# Reading a minibinder interface on a NifU-like protein

Our target is a NIF system FeS cluster assembly NifU N-terminal domain-containing protein from bacterial candidate phyla, possibly a single domain of it: MYYSKTILKRFLSPKFMGKITKPDGVGNTQNLKCGDVMKIYLKVSKKQGKEVISEIKFETMGCGHAIASTDMICELALGKTLEQAKKIKFSDVALKLGQMPPQKLHCSSLAQYALQQAIFDYEKKHLKPKATPKKN

Our starting point is this 93-residue minibinder: SEAERLTREAYEAIEELSRSEEMKALYSLPPDEFIERARKAFQEIVARFKADLKKVLDPKSDEFLELVFEVFERAHEYHQMLFEIWKAYKAAQ

Predicted structure:
């Protein structure tokens, strides 16, 4: 078998593929050399005083590997605080995805950057008062 | 087998679409519209293949999952190739 069951099942039945009509944050990673597009949509709510990802969806014009990996990253991000979600990387899902052709690794990792951009987009739009870190 | 025939027909349909007058008519479009419309046309072939394949294979079987994935990946490869052609066409305008 050339492909992991996780890739095949997530590709066929992704849980998070789609749009959010009025998202709180949007990330968009484009690769104009190959035409692949990755978009991640977030809604954010408060839980115990912290902002958490309450809804997440993605759209992609990418390959089946990209669909599967992005669906898993969205699953990891759901319910996380914004700070936790910023730390999610492709390596967090790579073992469950199994082997992947080298030419698919770049496009399959676009989701982590699109997620980070969606969080940054939300934070920029919702200028938050923060305790100033003690740095010189 | 019937699954092999359906797969071969899907590959042929993908290749035929890539050279079709329908696809060539899209070359004048802006990039986002070209990408979206070309992908939609290829995904209609994949959807028809999946529906037909369900008639001859268990949708939970490894063979079903692998064949649908392979046909989707082939369609995406042609989509990327056409985007390269679209870029060349636009550069010549």
């Amino acid at each position: 078998m050339y492909y992991s069951k996780t890739i095949l099942k997530r590709f066929l039945s992704p849980k998070f593929m789609g749009k959010i009509t009025k998202p709180d944050g949007v990330g968009n990673t484009q690769n104009l050399k190959c035409g692949d597009v990755m978009k991640i949509y977030l809604k954010v709510s408060k839980k115990q005083g912290k902002e958490v990802i309450s809804e997440i969806k993605f759209e992609t014009m990418g390959c089946g590997h990209a669909i599967a990996s992005t669906d898993m990253i969205c699953e990891l991000a759901l319910g996380k605080t914004l700070e936790q979600a910023k730390k999610i990387k492709f390596s967090d899902v790579a073992l469950k995805l199994g082997q992947m052709p080298p030419q698919k690794l770049h496009c399959s990792s676009l989701a982590q950057y699109a997620l980070q951009q969606a969080i940054f987009d939300y934070e920029k739009k919702h200028l938050k008062p923060k305790a100033t870190p003690k740095k010189n | 087998s019937e699954a092999e025939r359906l797969t071969r027909e899907a590959y042929e349909a993908i290749e035929e679409l890539s050279r079709s007058e329908e696809m060539k008519a899209l070359y004048s479009l802006p990039p986002d519209e070209f990408i979206e419309r070309a992908r939609k046309a290829f995904q209609e072939i994949v959807a028809r293949f999946k529906a037909d394949l369900k008639k001859v294979l268990d949708p939970k079987s490894d063979e079903f999952l692998e064949l649908v994935f392979e046909v989707f990946e082939r369609a995406h490869e042609y989509h990327q190739m056409l985007f390269e052609i679209w870029k060349a066409y636009k550069a010549a305008q």

Let's look at the site. The binder's fourth helix runs from a helical target patch around Leu8, Phe11 and Leu12, past Gly64 and His65, to a loop carrying Leu32, Lys33 and Cys34. Its third helix lies against target Met61. Every structure and binding change here comes from computer prediction, and none is measured.

Each design makes one substitution in the parent sequence, meaning the best one so far.

## 1. F69Y

We begin on helix 4, where binder Phe69 nestles among target Tyr3, Ile7, Leu8, Phe11, Gly64 and His65. Tyrosine here is predicted to be deleterious. It keeps those neighbours and hydrogen-bonds to target His65, but binder Glu73 loses its own bond to that histidine. The hydroxyl may disturb a snug pocket.

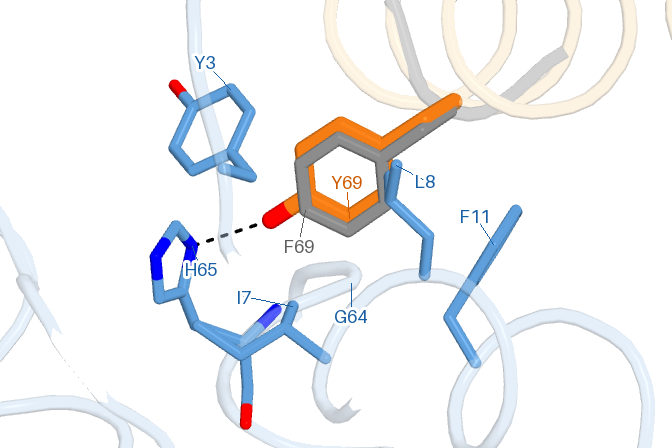
F69Y, with the old side chain gray, the new one orange, and target Tyr3, Ile7, Leu8, Phe11, Gly64 and His65 blue. Dashes in these pictures mark polar contacts in a single prediction; the description keeps to bonds found in a majority of the models.

## 2. Q80Y

Farther along, binder Gln80 hydrogen-bonds to target Asp36. Substituting tyrosine is expected to hurt. The ring rests against target Lys33 and Cys34 and bonds to the Lys33 backbone, which apparently fails to repay the loss at Asp36.

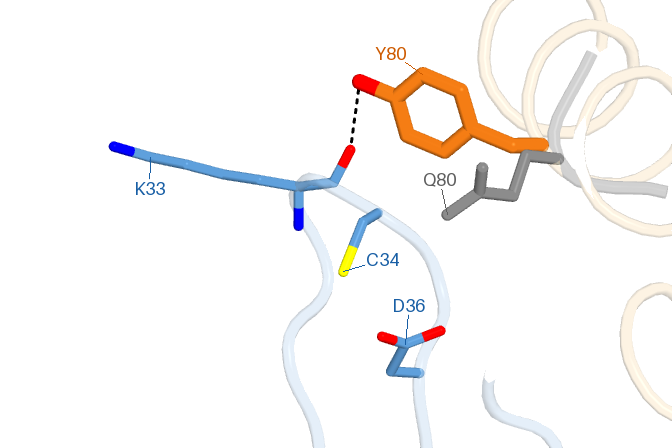
Q80Y beside target Lys33, Cys34 and Asp36.

## 3. F69N

Back at binder Phe69, in the pocket by target Phe11, we try asparagine. This is predicted to diminish binding sharply. The model cannot place the binder reliably, plausibly because a small polar group leaves a largely hydrophobic pocket unfilled.

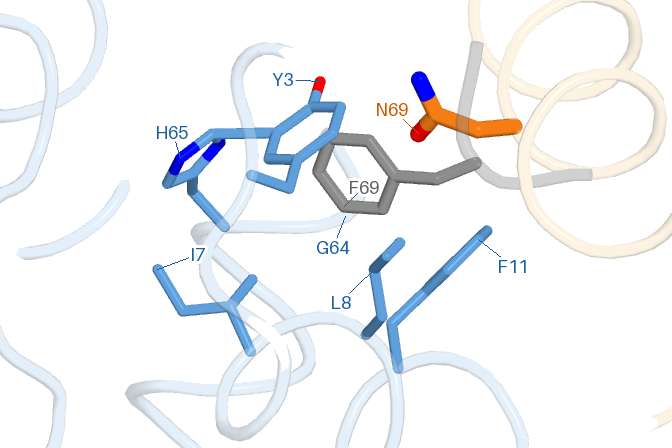
F69N among target Tyr3, Ile7, Leu8, Phe11 and His65.

## 4. F72I

Binder Phe72 lies against target Phe11, Cys63, Gly64 and Ile67. With isoleucine, the design is far less likely to bind, by the model. No dependable complex emerges. Isoleucine is hydrophobic too, so the ring's reach and flat shape probably matter.

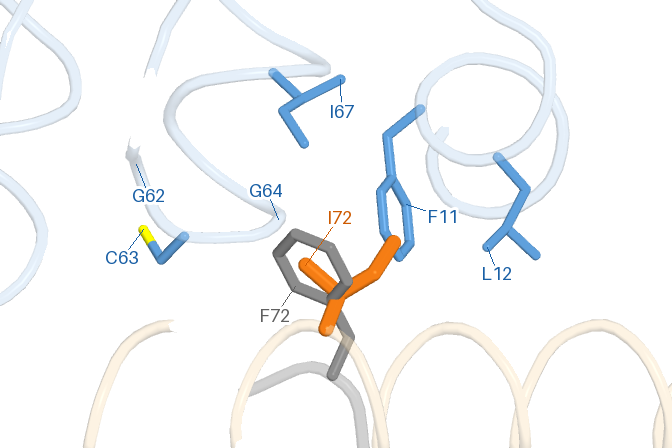
F72I near target Phe11, Cys63, Gly64 and Ile67.

## 5. L65W

Now take binder Leu65, which touches target Leu8 and Leu12, and make it tryptophan. That is expected to hurt. The ring keeps both leucines and reaches target Lys9, but may be too bulky to sit comfortably.

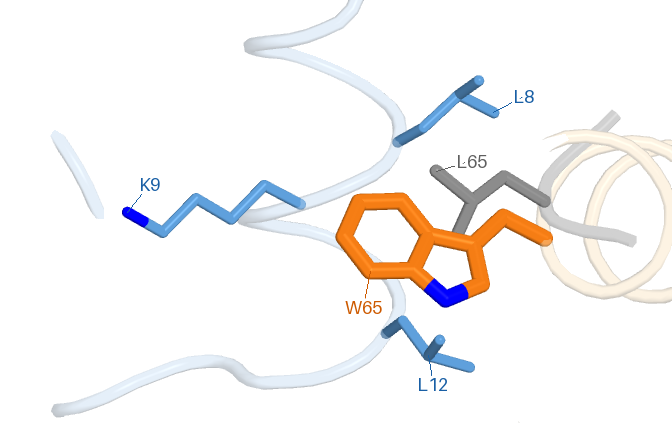
L65W beside target Leu8, Lys9 and Leu12.

## 6. L65M

What about methionine in place of binder Leu65, facing the same target leucines? It is predicted to boost binding greatly, and this design becomes the parent sequence. Met65 keeps both contacts, while binder Val68 gains target Leu12. Binder Lys50 leaves Leu12, as it does with tryptophan, so that cannot explain the difference. Perhaps a flexible, unbranched chain lets the helices settle together.

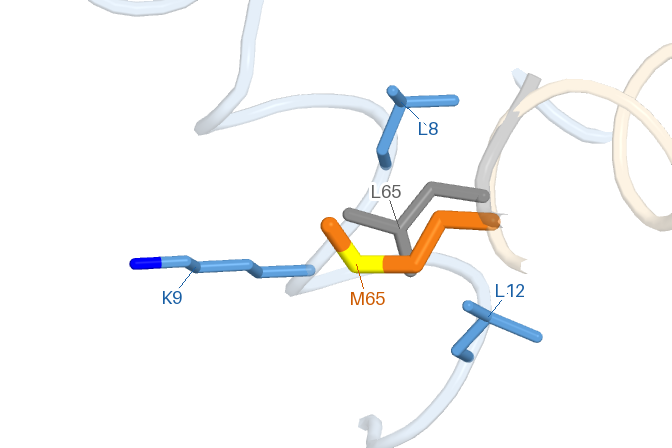
L65M beside target Leu8, Lys9 and Leu12.

## 7. F69Q

Next, glutamine replaces binder Phe69, the ring between target Tyr3, Phe11 and their neighbours. The substitution is predicted to be strongly deleterious. As with asparagine, the binder finds no convincing position, suggesting that a longer amide still cannot stand in for a nonpolar ring.

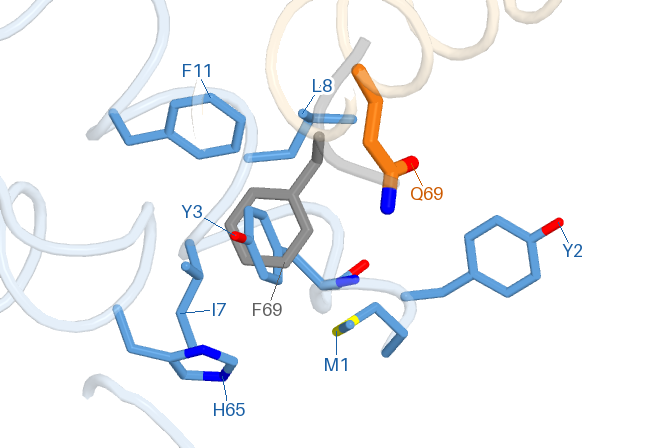
F69Q among target Tyr3, Ile7, Leu8, Phe11 and His65.

## 8. I35T

Over on helix 3, binder Ile35 touches target Gly35 and Met61. Threonine is predicted to be neutral, and we keep isoleucine. The smaller side chain still meets Met61, which may be enough here.

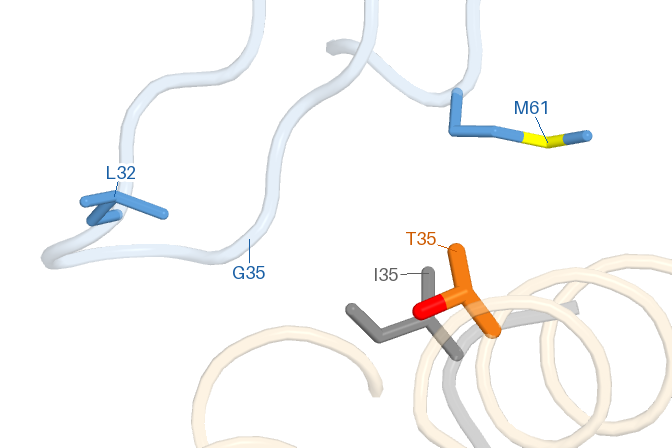
I35T near target Leu32, Gly35 and Met61.

## 9. E73T

On helix 4, binder Glu73 hydrogen-bonds to the target's His65 and Gly64 backbone, and forms a salt bridge with Lys104. Threonine is predicted to diminish binding. It makes no lasting contact with the target, probably because it is too short.

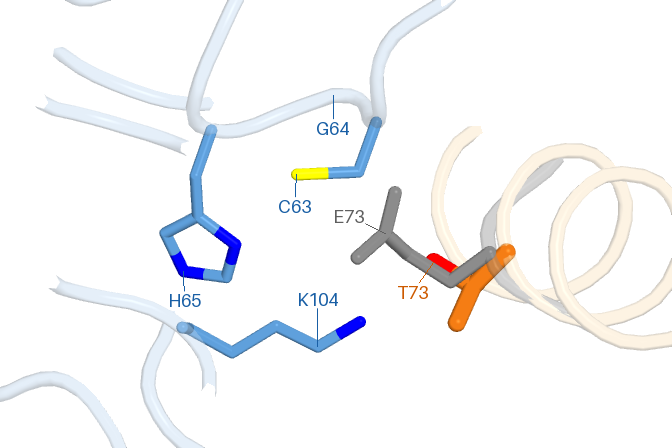
E73T facing target Cys63, Gly64, His65 and Lys104.

## 10. E73D

Suppose binder Glu73, with its links to target Gly64, His65 and Lys104, becomes aspartate. This is also expected to hurt. The backbone bond and salt bridge survive, but the His65 bond goes. A shorter chain may hold the charge in a less favorable spot.

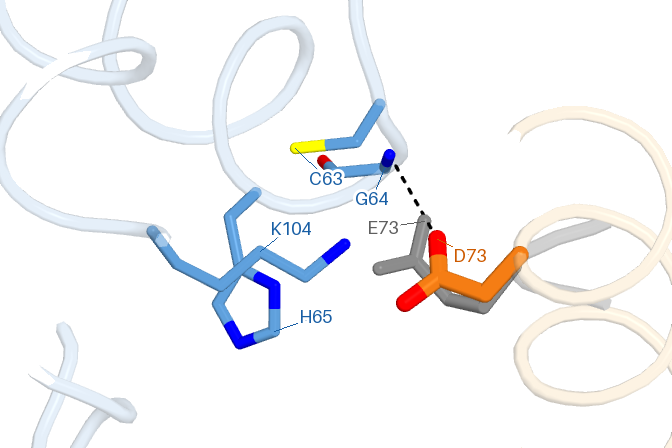
E73D facing target Cys63, Gly64, His65 and Lys104.

## 11. F83E

Late in helix 4, binder Phe83 covers target Leu32 through Gly35. With glutamate, the design is less likely to bind, by the model. Glu83 only grazes target Gln30 and Gly35, and binder Arg39 loses backbone bonds to target Met61 and Gly62. A broad nonpolar face seems to steady this end.

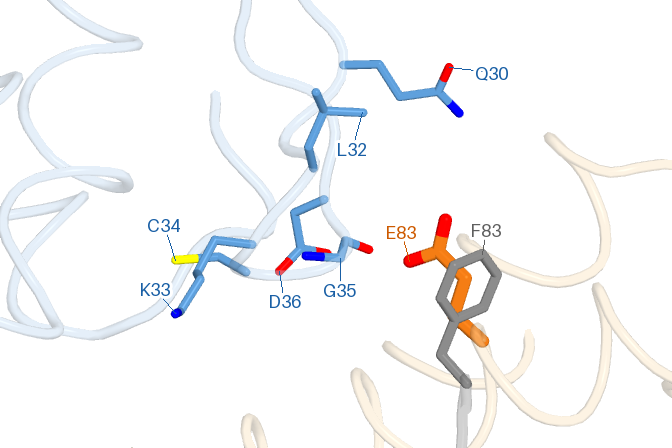
F83E beside target Gln30 and Leu32 through Asp36.

## 12. P31M

Binder Pro31, on helix 3, has no consistent target partner. Changing it to methionine is predicted to be beneficial, and we carry it forward alongside Met65. Met31 reaches target Leu32, although binder Phe83 lets go of that residue. The new hydrophobic contact is a likely reason, though removing proline could also contribute.

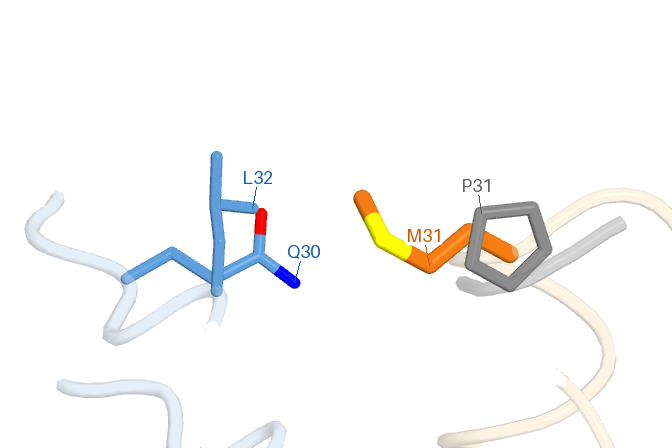
P31M near target Gln30 and Leu32.

## 13. F69Y

In this parent sequence, binder Phe69 still occupies the pocket by target Phe11 and His65, and we revisit tyrosine. Again it is predicted to diminish binding. This time Tyr69 loses contact with His65, and binder Glu73 again loses its bond there. The pocket seems to accommodate the hydroxyl poorly.

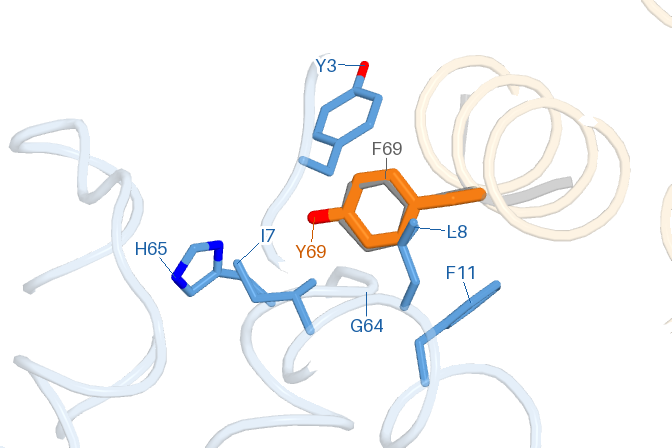
F69Y among target Tyr3, Ile7, Leu8, Phe11 and His65.

## 14. E73N

Now asparagine replaces binder Glu73, the partner of target Gly64, His65 and Lys104. It is expected to make little difference, and glutamate stays. Asn73 keeps only the Gly64 backbone bond, so the salt bridge and His65 bond appear dispensable here. The contacts don't explain why asparagine fares better than aspartate, and their parent sequences differ.

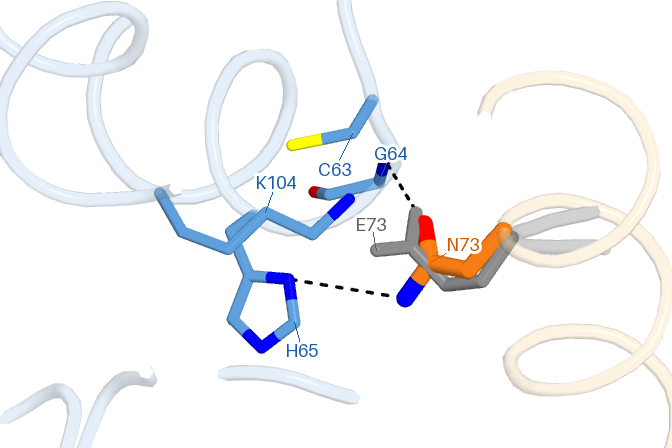
E73N facing target Cys63, Gly64, His65 and Lys104.

## 15. R39Y

On helix 3, binder Arg39 leans on target Met61 and hydrogen-bonds to the backbone of Thr60 and Gly62. Tyrosine is expected to help, and joins the parent sequence. It lies across Met61 and Gly62 and keeps the Gly62 bond, while binder Phe83 regains target Leu32. Glycine leaves the backbone exposed, which probably suits a flat ring with a polar tip.

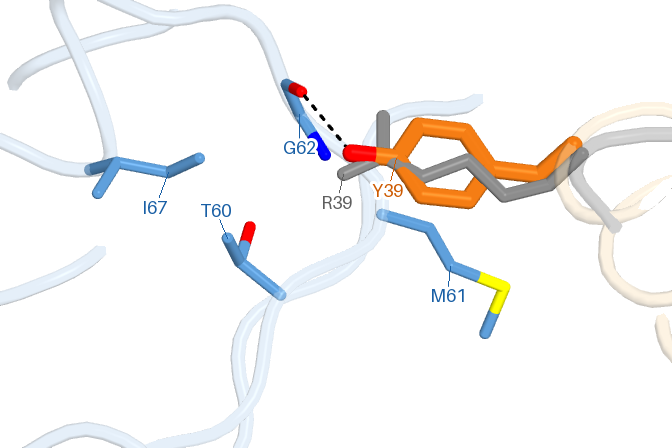
R39Y near target Thr60, Met61, Gly62 and Ile67.

## 16. K87D

Binder Lys87, on helix 4, hydrogen-bonds to the backbone of target Leu32 and Lys33. Aspartate is predicted to be neutral, so lysine remains. Asp87 holds no regular contact with the target, suggesting that those peripheral bonds contribute little.

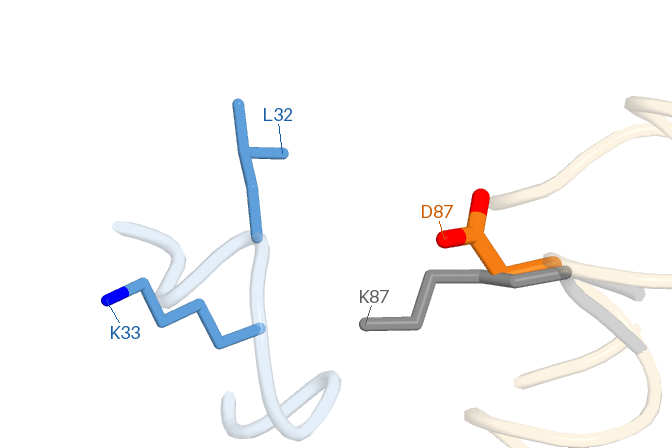
K87D beside target Leu32 and Lys33.

## What this target wants

The best design of the series combines L65M, P31M and R39Y, and is far more likely to bind than the start, by the model. Here is its sequence: SEAERLTREAYEAIEELSRSEEMKALYSLPMDEFIERAYKAFQEIVARFKADLKKVLDPKSDEFMELVFEVFERAHEYHQMLFEIWKAYKAAQ

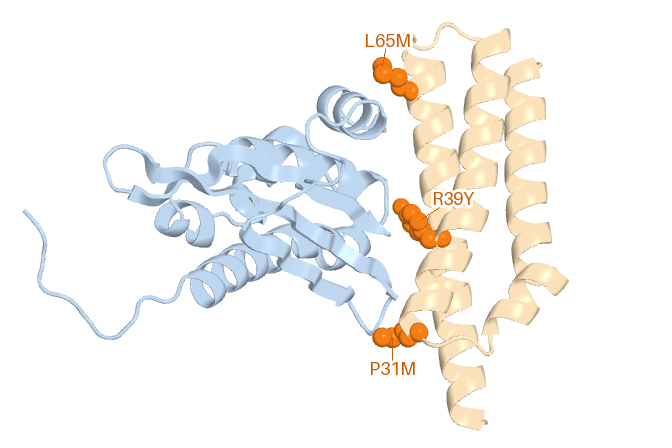
The final complex, with the target pale blue, the binder pale orange, and binder Met31, Tyr39 and Met65 as orange spheres.

So what should we take away? The predictions favor phenylalanines at binder positions 69 and 72, carrying the interface around target Phe11 and Gly64. Around that core, they favor flexible methionines at 65 and 31 against the target's leucines, tyrosine at 39 over target Met61 and Gly62, and phenylalanine at 83 on the target's Cys34 loop.

Among the binder's polar positions, they favor glutamine at 80 for target Asp36, and glutamate or asparagine at 73 for the target's Gly64 backbone. Positions 35 and 87 each tolerate the one alternative tried.

In the binder, the predictions advise against polar groups at 69, isoleucine at 72, bulky rings at 65 or 80, threonine or aspartate at 73, and glutamate at 83.